# Redesigning a minibinder against an Azospirillum phasin protein

The target was a phasin domain-containing protein from Azospirillum, possibly one domain of the full protein. Its binding site was a long helical surface, where leucines and a few aromatic residues lay among small and polar side chains.

Target sequence: MNQFSPKSLETVAAQAKEQYEGLVKAGQEQTVKQFEQTATAAKEQFEKTAAQLLKSYEDLQAAGKANVEALIASSTIAAKGAEDLGREVVAYGQSALDKSITTGKALLTARTLQEVVELQNDFLKSSFDSLLAETSRLQELGTKVTNDALAPLNARVTATVETFSKPIAA

Starting minibinder, 66 residues long: RKKIILKLIKANMEFTKAQLKLMKKVLKELSKETGNPGGKIAAKAVEKGIKKVEKQYKKAMEELLD

The predicted pose of the binder on its target:
């Protein structure tokens, strides 16, 4: 037992990053349904990579089971995170739309310029406050997803280096 | 029905879209400044949401105009 396959681990980590970027890109064009579909594709990619590592299992028997489990854990965390991000964006967009519609209805019934100015000022202030809050929340969620999905992979990299940097007694 | 009010309503809908685009930009810049990719990932999710929300806003505007 002398070498775990670091190229397979690096490939999985790179694919995980590509899947996160692909999930975000897909969300730029569509809604929650699109995010859910993209999350399913991310899960499939992680499972495909895990299957490739299982194919190598006999060569890595003393080192290999923990790595496959970490790949599956990372893929599960990534899929859940992609769903959470998609739901948050859609919820914010729907809330912003509702606010805009409510303000629009009030503007249609406004009878004075003072009413229009007050409605518009309230709308702009509320919308800006919501923008700041949601931007912070999305950054926090994106950061948590990234860290959580990479943590099992990073732990396996550390464990693999420690295992294979030691002399092997035959 | 005041034409000016309808123009203001259209501007508010466009303002809401502009806020989503600003959110995307801010998230990208925060990711760049902090070295944390979480903001870039979130910004891409926002970009996808913009297009769906645009469709919903256009439909809502048509309903308000009668």
């Amino acid at each position: 037992m002398n070498q775990f396959s670091p190229k397979s681990l690096e490939t999985v980590a790179a694919q995980a990053k590509e899947q996160y970027e692909g999930l975000v890109k897909a969300g730029q064009e569509q809604t929650v349904k699109q995010f859910e579909q993209t999350a399913t594709a991310a899960k499939e990619q992680f499972e495909k990579t895990a299957a490739q590592l299982l194919k190598s299992y006999e060569d890595l028997q003393a080192a290999g089971k923990a790595n496959v489990e970490a790949l599956i854990a990372s893929s599960t965390i990534a899929a859940k995170g992609a769903e959470d991000l998609g739901r948050e964006v859609v919820a914010y967009g729907q809330s912003a739309l509702d606010k805009s519609i409510t303000t629009g209805k009030a503007l249609l019934t406004a009878r004075t310029l003072q009413e229009v100015v007050e409605l518009q000022n309230d709308f702009l202030k509320s919308s800006f406050d919501s923008l700041l809050a949601e931007t912070s929340r999305l950054q926090e969620l994106g950061t948590k997803v990234t860290n959580d999905a990479l943590a099992p992979l990073n732990a396996r990299v550390t464990a693999t280096v420690e295992t294979f940097s030691k002399p092997i007694a035959a | 029905r005041k034409k000016i009010i309808l123009k203001l309503i259209k501007a508010n809908m466009e303002f809401t879209k502009a806020q989503l685009k600003l959110m995307k930009k801010v998230l990208k810049e925060l990711s760049k400044e902090t070295g944390n990719p979480g903001g870039k990932i979130a910004a891409k999710a926002v970009e996808k949401g913009i297009k769906k929300v645009e469709k919903q806003y256009k439909k809502a505007m048509e309903e308000l105009l009668d």

The binder had two helices joined by a loop. The first supplied most of the interface, running from the target's Leu107 and Leu108, past Phe123 and Tyr92, to Gln139. The loop reached target Thr143, and the second helix ran back past target Gly93 and Leu97.

Each round mutated the parent sequence, meaning the best design up to that point. All structures and binding changes were predicted by computation, and none was confirmed by measurement.

## Round 1: Ala42→His

The Ala42→His mutation in the second helix was predicted to be neutral for binding. Alanine had rested against target Leu138, whereas histidine met target Glu83 in a shifted pose. Gains and losses elsewhere may have cancelled out, and the parent sequence stayed.

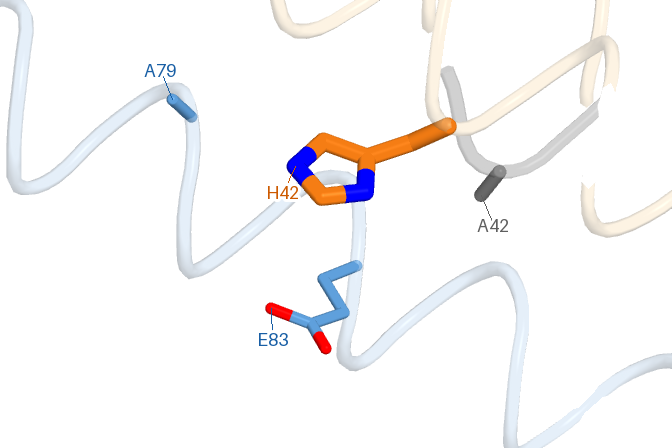
Ala42→His near target Ala79 and Glu83, with the old binder laid onto the new pose, the old side chain gray, the new one orange and target residues blue. The close-ups each come from a single predicted structure, whose polar contacts are dashed; the description keeps to bonds found in a majority of the models.

## Round 2: Gly49→Asn

The Gly49→Asn variant was computed to perform on par with the parent sequence. This second-helix glycine had only grazed target Val89, and asparagine reached target Val90. However, the binder moved and its Met23 left target Thr135, perhaps offsetting the gain. Glycine stayed.

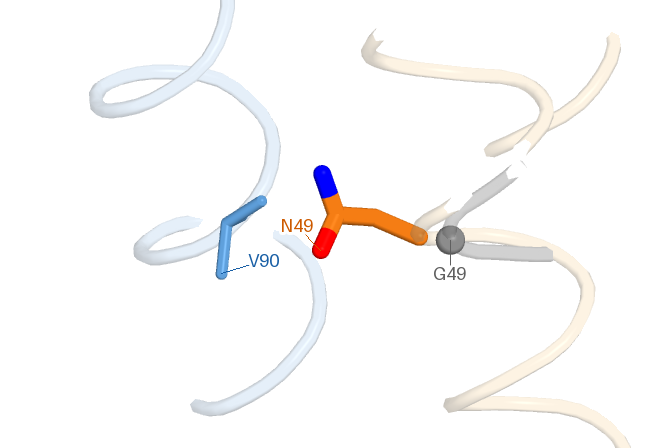
Gly49→Asn beside target Val90, with the old binder laid onto the new pose.

## Round 3: Asn36→Asp

With Asn36→Asp in the loop, the modelled association with the target improved greatly. Aspartate kept the hydrogen bond to target Thr143 and also packed against that residue. Farther away, binder Tyr57 gained a hydrogen bond to the backbone of target Gly93.

Aspartate is about the size of asparagine, but its charged carboxylate is a stronger hydrogen-bond acceptor, which may have suited the threonine hydroxyl. The mutation was carried forward.

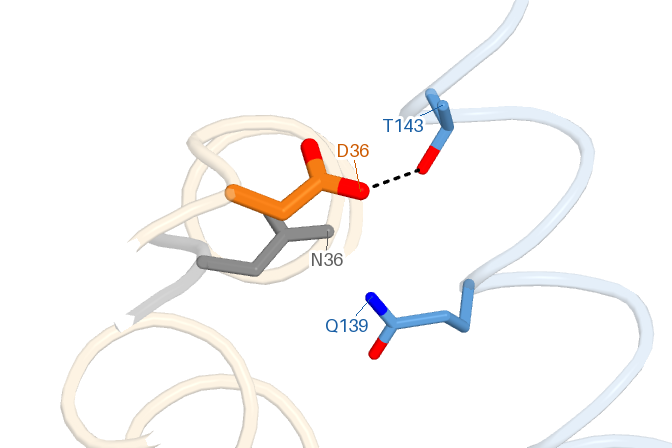
Asn36→Asp beside target Gln139 and Thr143.

## Round 4: Ile5→Phe and Glu33→Ala

For Ile5→Phe with Glu33→Ala, both in the first helix, predicted affinity was far lower than the parent's. Ile5 had nestled against target Leu107, Leu108 and Val116, while Glu33 had no lasting contact. The variant could not be placed reliably on the target and was dropped. A rigid ring may have crowded that hydrophobic patch, but neither mutation was tested alone.

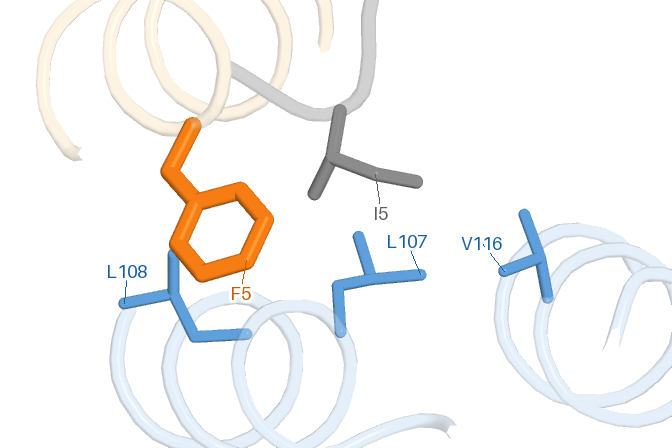
Ile5→Phe near target Leu107, Leu108 and Val116, with the variant laid onto the earlier pose.

## Round 5: Asp36→Thr and Glu54→Asn

The computed grip of the variant carrying Asp36→Thr and Glu54→Asn loosened sharply. Threonine lost the loop's hydrogen bond and packing with target Thr143, while binder position 54, in the second helix, made no steady contact in either form. The lost loop anchor was a plausible cause, though the pairing left that unproven. Both mutations were discarded.

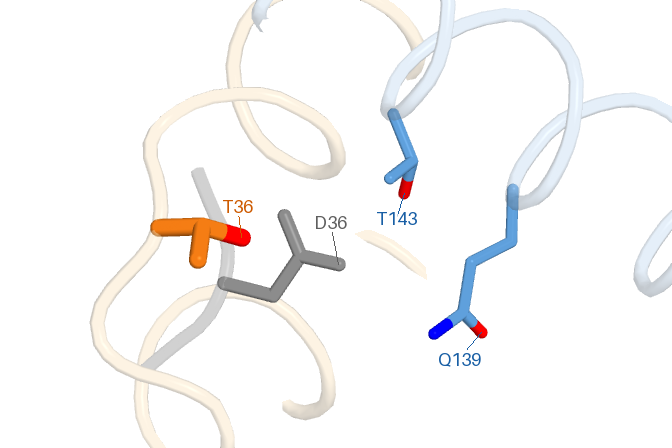
Asp36→Thr near target Gln139 and Thr143.

## Round 6: Asn12→Tyr

Asn12→Tyr in the first helix was predicted to hurt binding badly. Asparagine had hydrogen-bonded to target Gln120 and leaned on Phe123. Tyrosine touched target Ser100, Thr103, Leu107 and Phe123, but the hydrogen bond vanished, the pose moved, and binder Leu8 and Ile9 lost packing. The ring apparently made room for itself at its neighbours' expense, and asparagine stayed.

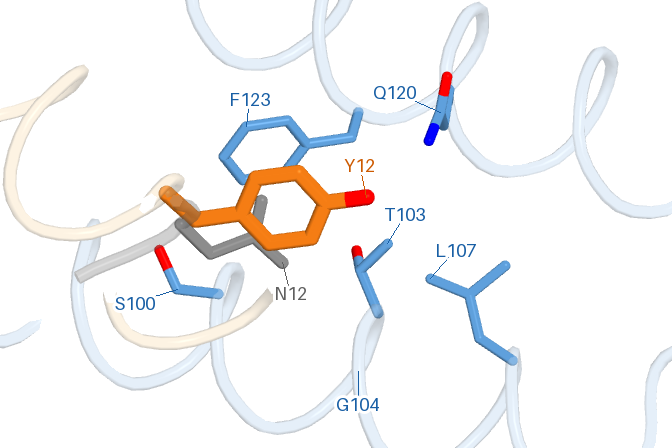
Asn12→Tyr among target Ser100, Thr103, Leu107, Gln120 and Phe123, with the old binder laid onto the new pose.

## Round 7: Gln19→Val and Ile41→Trp

The variant with Gln19→Val and Ile41→Trp performed far worse than the parent sequence in the predictions. First-helix Gln19 had hydrogen-bonded to target Tyr92, and second-helix Ile41 had brushed target Leu85 and Thr146. Valine cannot make that bond, and tryptophan needs much more space. Either could have mattered, but the variant gave no trustworthy pose to inspect and was set aside.

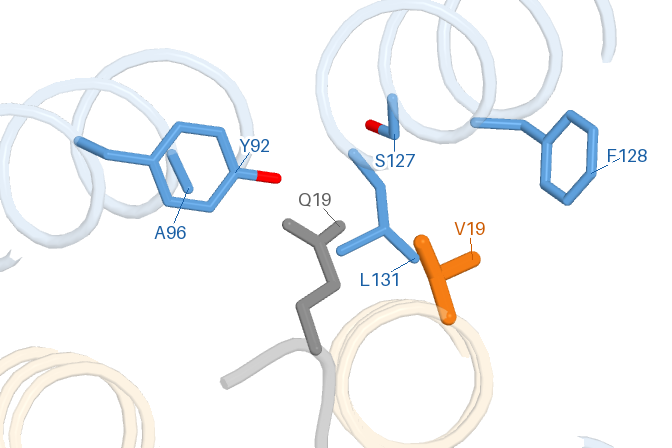
Gln19→Val near target Tyr92, Ser127 and Leu131, with the variant laid onto the earlier pose.

## Round 8: Tyr57→Leu

With Tyr57→Leu in the second helix, the predicted association deteriorated. Tyrosine had packed against target Gly93 and Leu97 and hydrogen-bonded to the Gly93 backbone. Leucine only skimmed Leu97, and binder Ala60 lost touch with target Ile101. A shorter side chain with no polar tip seemed a poor fit, and it was not kept.

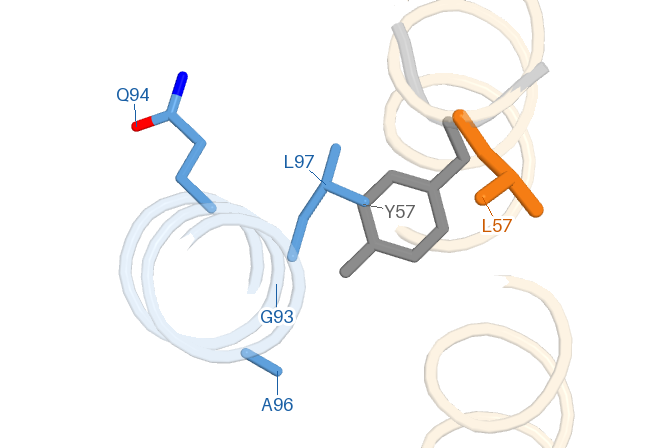
Tyr57→Leu near target Gly93, Gln94, Ala96 and Leu97.

## Round 9: Tyr57→Arg

For Tyr57→Arg, computed affinity was higher than the parent's. Arginine gave up the bond to target Gly93 but still lay against Leu97. Elsewhere, binder Asn12 gained a backbone hydrogen bond with target Ser100, and binder Thr16 and Leu30 picked up target Leu97 and Gln139, respectively.

Arginine's flexible stem can cover a leucine while its charged end stays in water, which may have let the first helix settle more closely. This variant became the parent sequence.

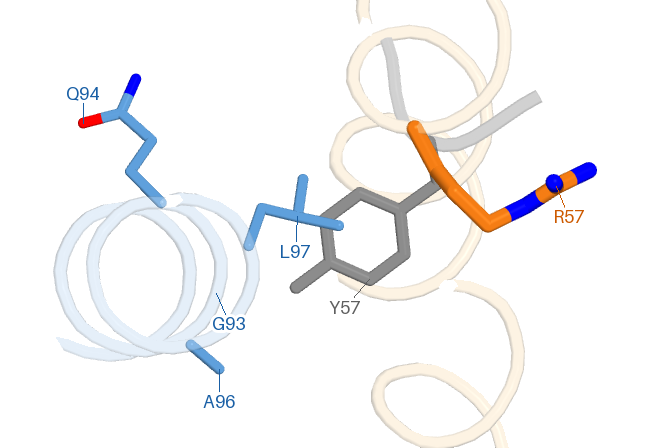
Tyr57→Arg near target Gly93, Gln94, Ala96 and Leu97.

## Round 10: Thr16→Asn

The modelled grip of the Thr16→Asn variant loosened. This first-helix threonine had packed against target Ala96 and Leu97. Asparagine instead hydrogen-bonded to target Ser100, which lost its backbone bond with binder Asn12. The mutation seemed to sacrifice nonpolar packing merely to change the serine's partner, and threonine stayed.

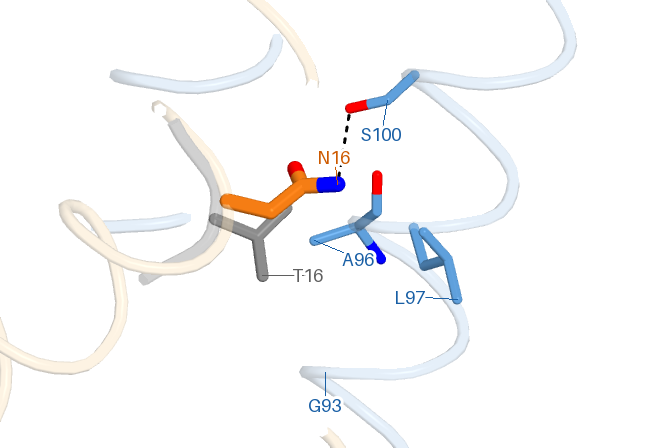
Thr16→Asn near target Gly93, Ala96, Leu97 and Ser100.

## Round 11: Met13→Ile

Met13→Ile in the first helix was predicted to hurt binding severely. Methionine had only light contact with target Leu97, Ser100 and Ile101, and isoleucine still grazed the first two. Yet the pose changed, and binder Leu20 and Met23 came off target Tyr92. The local contacts did not explain so large a loss. The mutation was dropped.

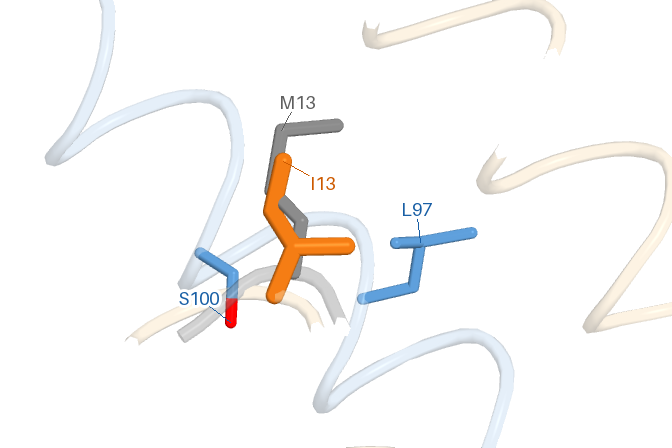
Met13→Ile near target Leu97 and Ser100, with the old binder laid onto the new pose.

## Round 12: Pro37→Ser

The Pro37→Ser variant was computed to perform worse than the parent sequence. Proline, at the start of the second helix, had rested on target Thr146, whereas serine found no steady partner. The binder shifted, and its Phe15 and Leu20 left target Leu124 and Tyr92, respectively. The proline ring may have helped seat the binder, and it was retained.

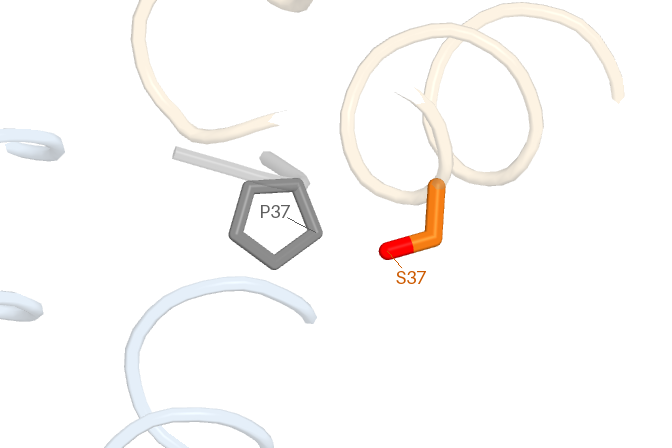
Pro37→Ser, with the old binder laid onto the new pose and no target residue close enough to draw.

## Round 13: Pro37→Ala

With Pro37→Ala, the modelled association also deteriorated. The contact with target Thr146 disappeared again, the pose moved, and binder Leu8 lost target Leu107 and Gln120. A polar and a nonpolar replacement had now fared alike, suggesting that proline's shape and rigidity mattered beside the loop. The parent sequence stayed.

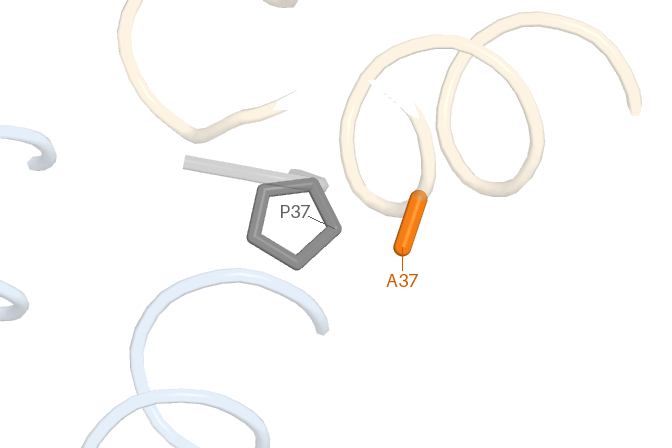
Pro37→Ala, with the old binder laid onto the new pose and no target residue close enough to draw.

## Round 14: Gly39→Ile and Gln56→Met

For Gly39→Ile with Gln56→Met, both in the second helix, predicted affinity was higher than the parent's. Isoleucine reached target Gln139, where glycine had made no stable contact. Methionine kept glutamine's contact with target Gln94 and added Leu97. Binder Asp36 also gained a hydrogen bond to target Thr146 and moved its packing there from Thr143.

Both new side chains offered more nonpolar surface, which probably helped, although neither could be credited alone. They were carried forward together.

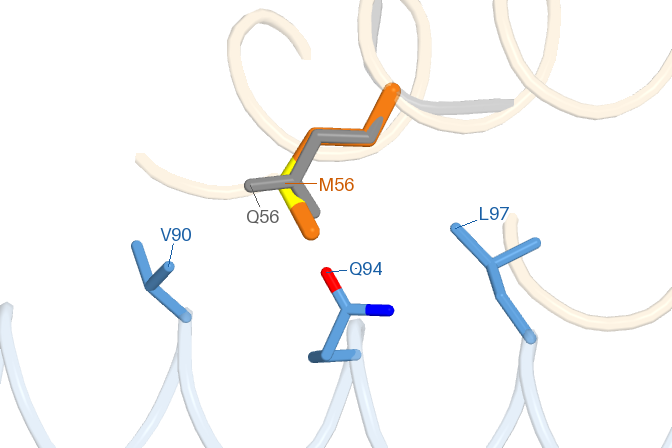
Gln56→Met near target Val90, Gln94 and Leu97.

## Round 15: Val26→Thr and Arg57→Ala

The computed grip of the variant carrying Val26→Thr and Arg57→Ala loosened. Binder position 26, in the first helix, still touched target Thr135, and position 57 still touched target Leu97. The unchanged contacts offered no explanation, and the pair was discarded.

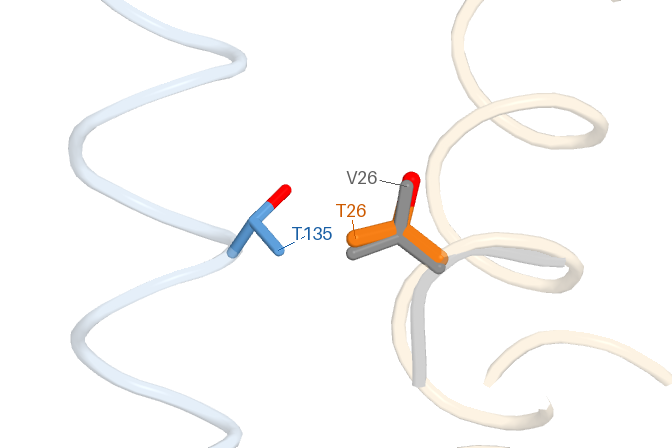
Val26→Thr beside target Thr135.

## Round 16: Val26→Thr

On its own, Val26→Thr was predicted to be neutral for binding. Threonine has nearly the shape of valine and kept the contact with target Thr135. This pointed to Arg57→Ala as the likely cause of the previous loss, consistent with binder position 57 favoring a long side chain with a polar end. The parent sequence kept its valine.

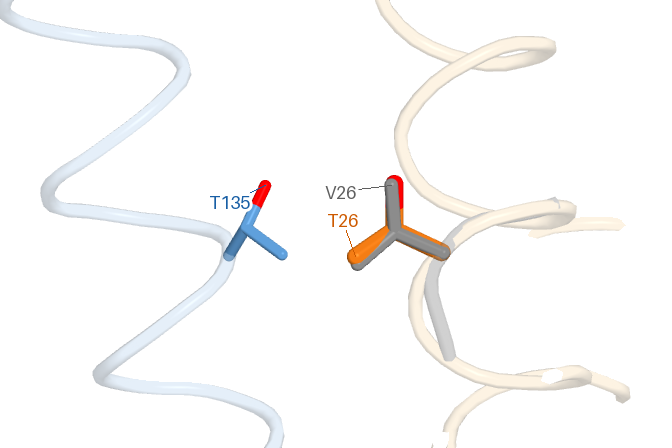
Val26→Thr next to target Thr135.

## Round 17: Leu20→Phe

The Leu20→Phe variant performed worse than the parent sequence in the predictions. This first-helix leucine had packed against target Tyr92, and phenylalanine extended that contact to target Val89 and Gly93. However, binder Thr16, one turn away, lost target Ala96. The larger ring may have propped the helices apart, and leucine stayed.

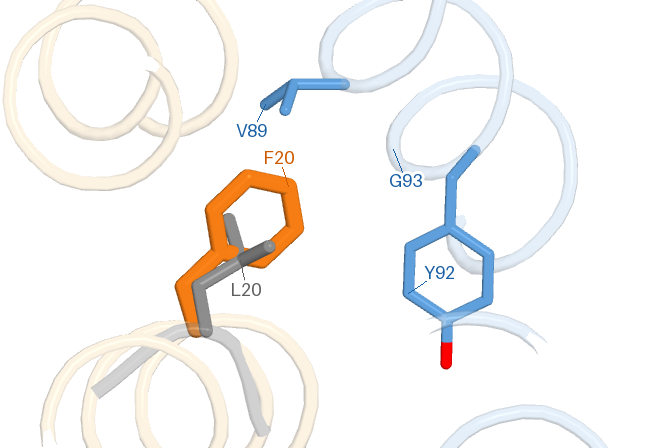
Leu20→Phe near target Val89, Tyr92 and Gly93.

## Round 18: Met13→Ile

With Met13→Ile, now made on the updated parent sequence, the predicted association deteriorated sharply. Isoleucine packed against target Leu97, which methionine had only brushed. But the binder shifted, its Leu30 left target Gln139, and its Asp36 lost target Thr146. Isoleucine branches close to the backbone, which may have disturbed the seating of the helix in both attempts. Methionine stayed.

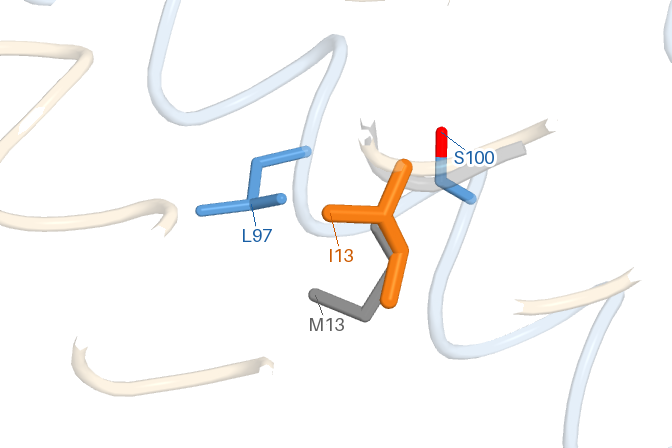
Met13→Ile beside target Leu97 and Ser100, with the old binder laid onto the new pose.

## Round 19: Ile5→Val

For Ile5→Val, computed affinity was far lower than the parent's. Isoleucine had lain against target Leu107, and valine touched both Leu107 and Leu108 in an altered pose. Binder Asn12 lost its backbone bond with target Ser100, and binder Leu20 left target Tyr92. The shorter side chain may have drawn this end of the helix out of position, and it was not kept.

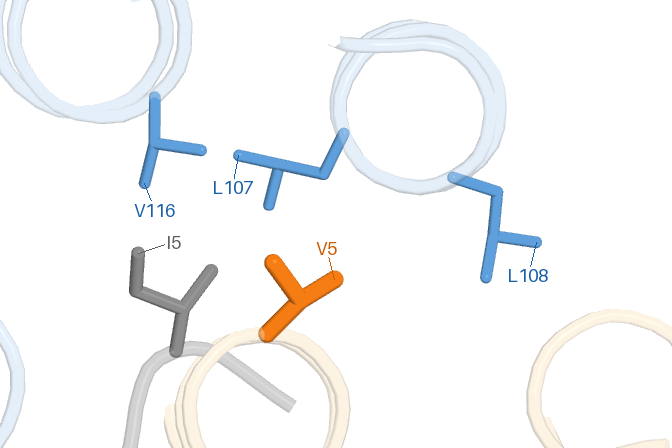
Ile5→Val near target Leu107, Leu108 and Val116, with the old binder laid onto the new pose.

## The final design: Asn36→Asp, Gly39→Ile, Gln56→Met and Tyr57→Arg

The best design was the one made in round 14. It was predicted to bind far better than the starting minibinder, and its interface was modelled with confidence.

Final sequence: RKKIILKLIKANMEFTKAQLKLMKKVLKELSKETGDPGIKIAAKAVEKGIKKVEKMRKKAMEELLD

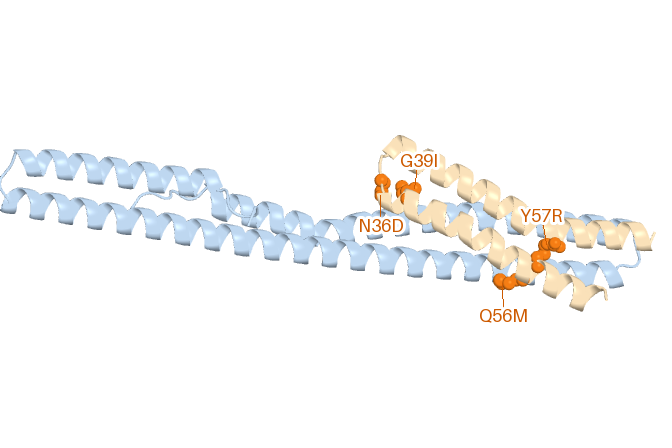
The final complex, with the target pale blue, the binder pale orange and the side chains that differ from the start shown as orange spheres.

## What this target wanted from a binder

The predictions favored a long, closely fitted hydrophobic stripe on the binder's first helix. Its Ile5, Leu8 and Ile9 covered the patch around target Leu107 and Leu108, and its Phe15 met target Phe123 and Leu124. Binder Leu20, Met23 and Leu27 spanned the surface from target Tyr92 to Leu138. Within the stripe, binder Asn12 and Gln19 supplied hydrogen bonds to target Gln120 and Tyr92, and binder Thr16 fitted against target Ala96 and Leu97.

At the binder's turn, they favored aspartate at position 36, bonding to target Thr143 and Thr146, followed by a rigid proline. Along its second helix, they preferred the long, polar-tipped Arg57 over target Leu97, and Ile39 and Met56 as a pair. Binder positions 26, 42 and 49 tolerated the substitutions tried, without benefit.

The predictions argued against aromatic bulk at binder positions 12 and 20, a shorter side chain at 5 or 57, isoleucine at 13, asparagine at 16, and replacing Pro37. A residue that touched more of the target often did so at a cost elsewhere, while the favored mutations added contacts and left the overall pose in place.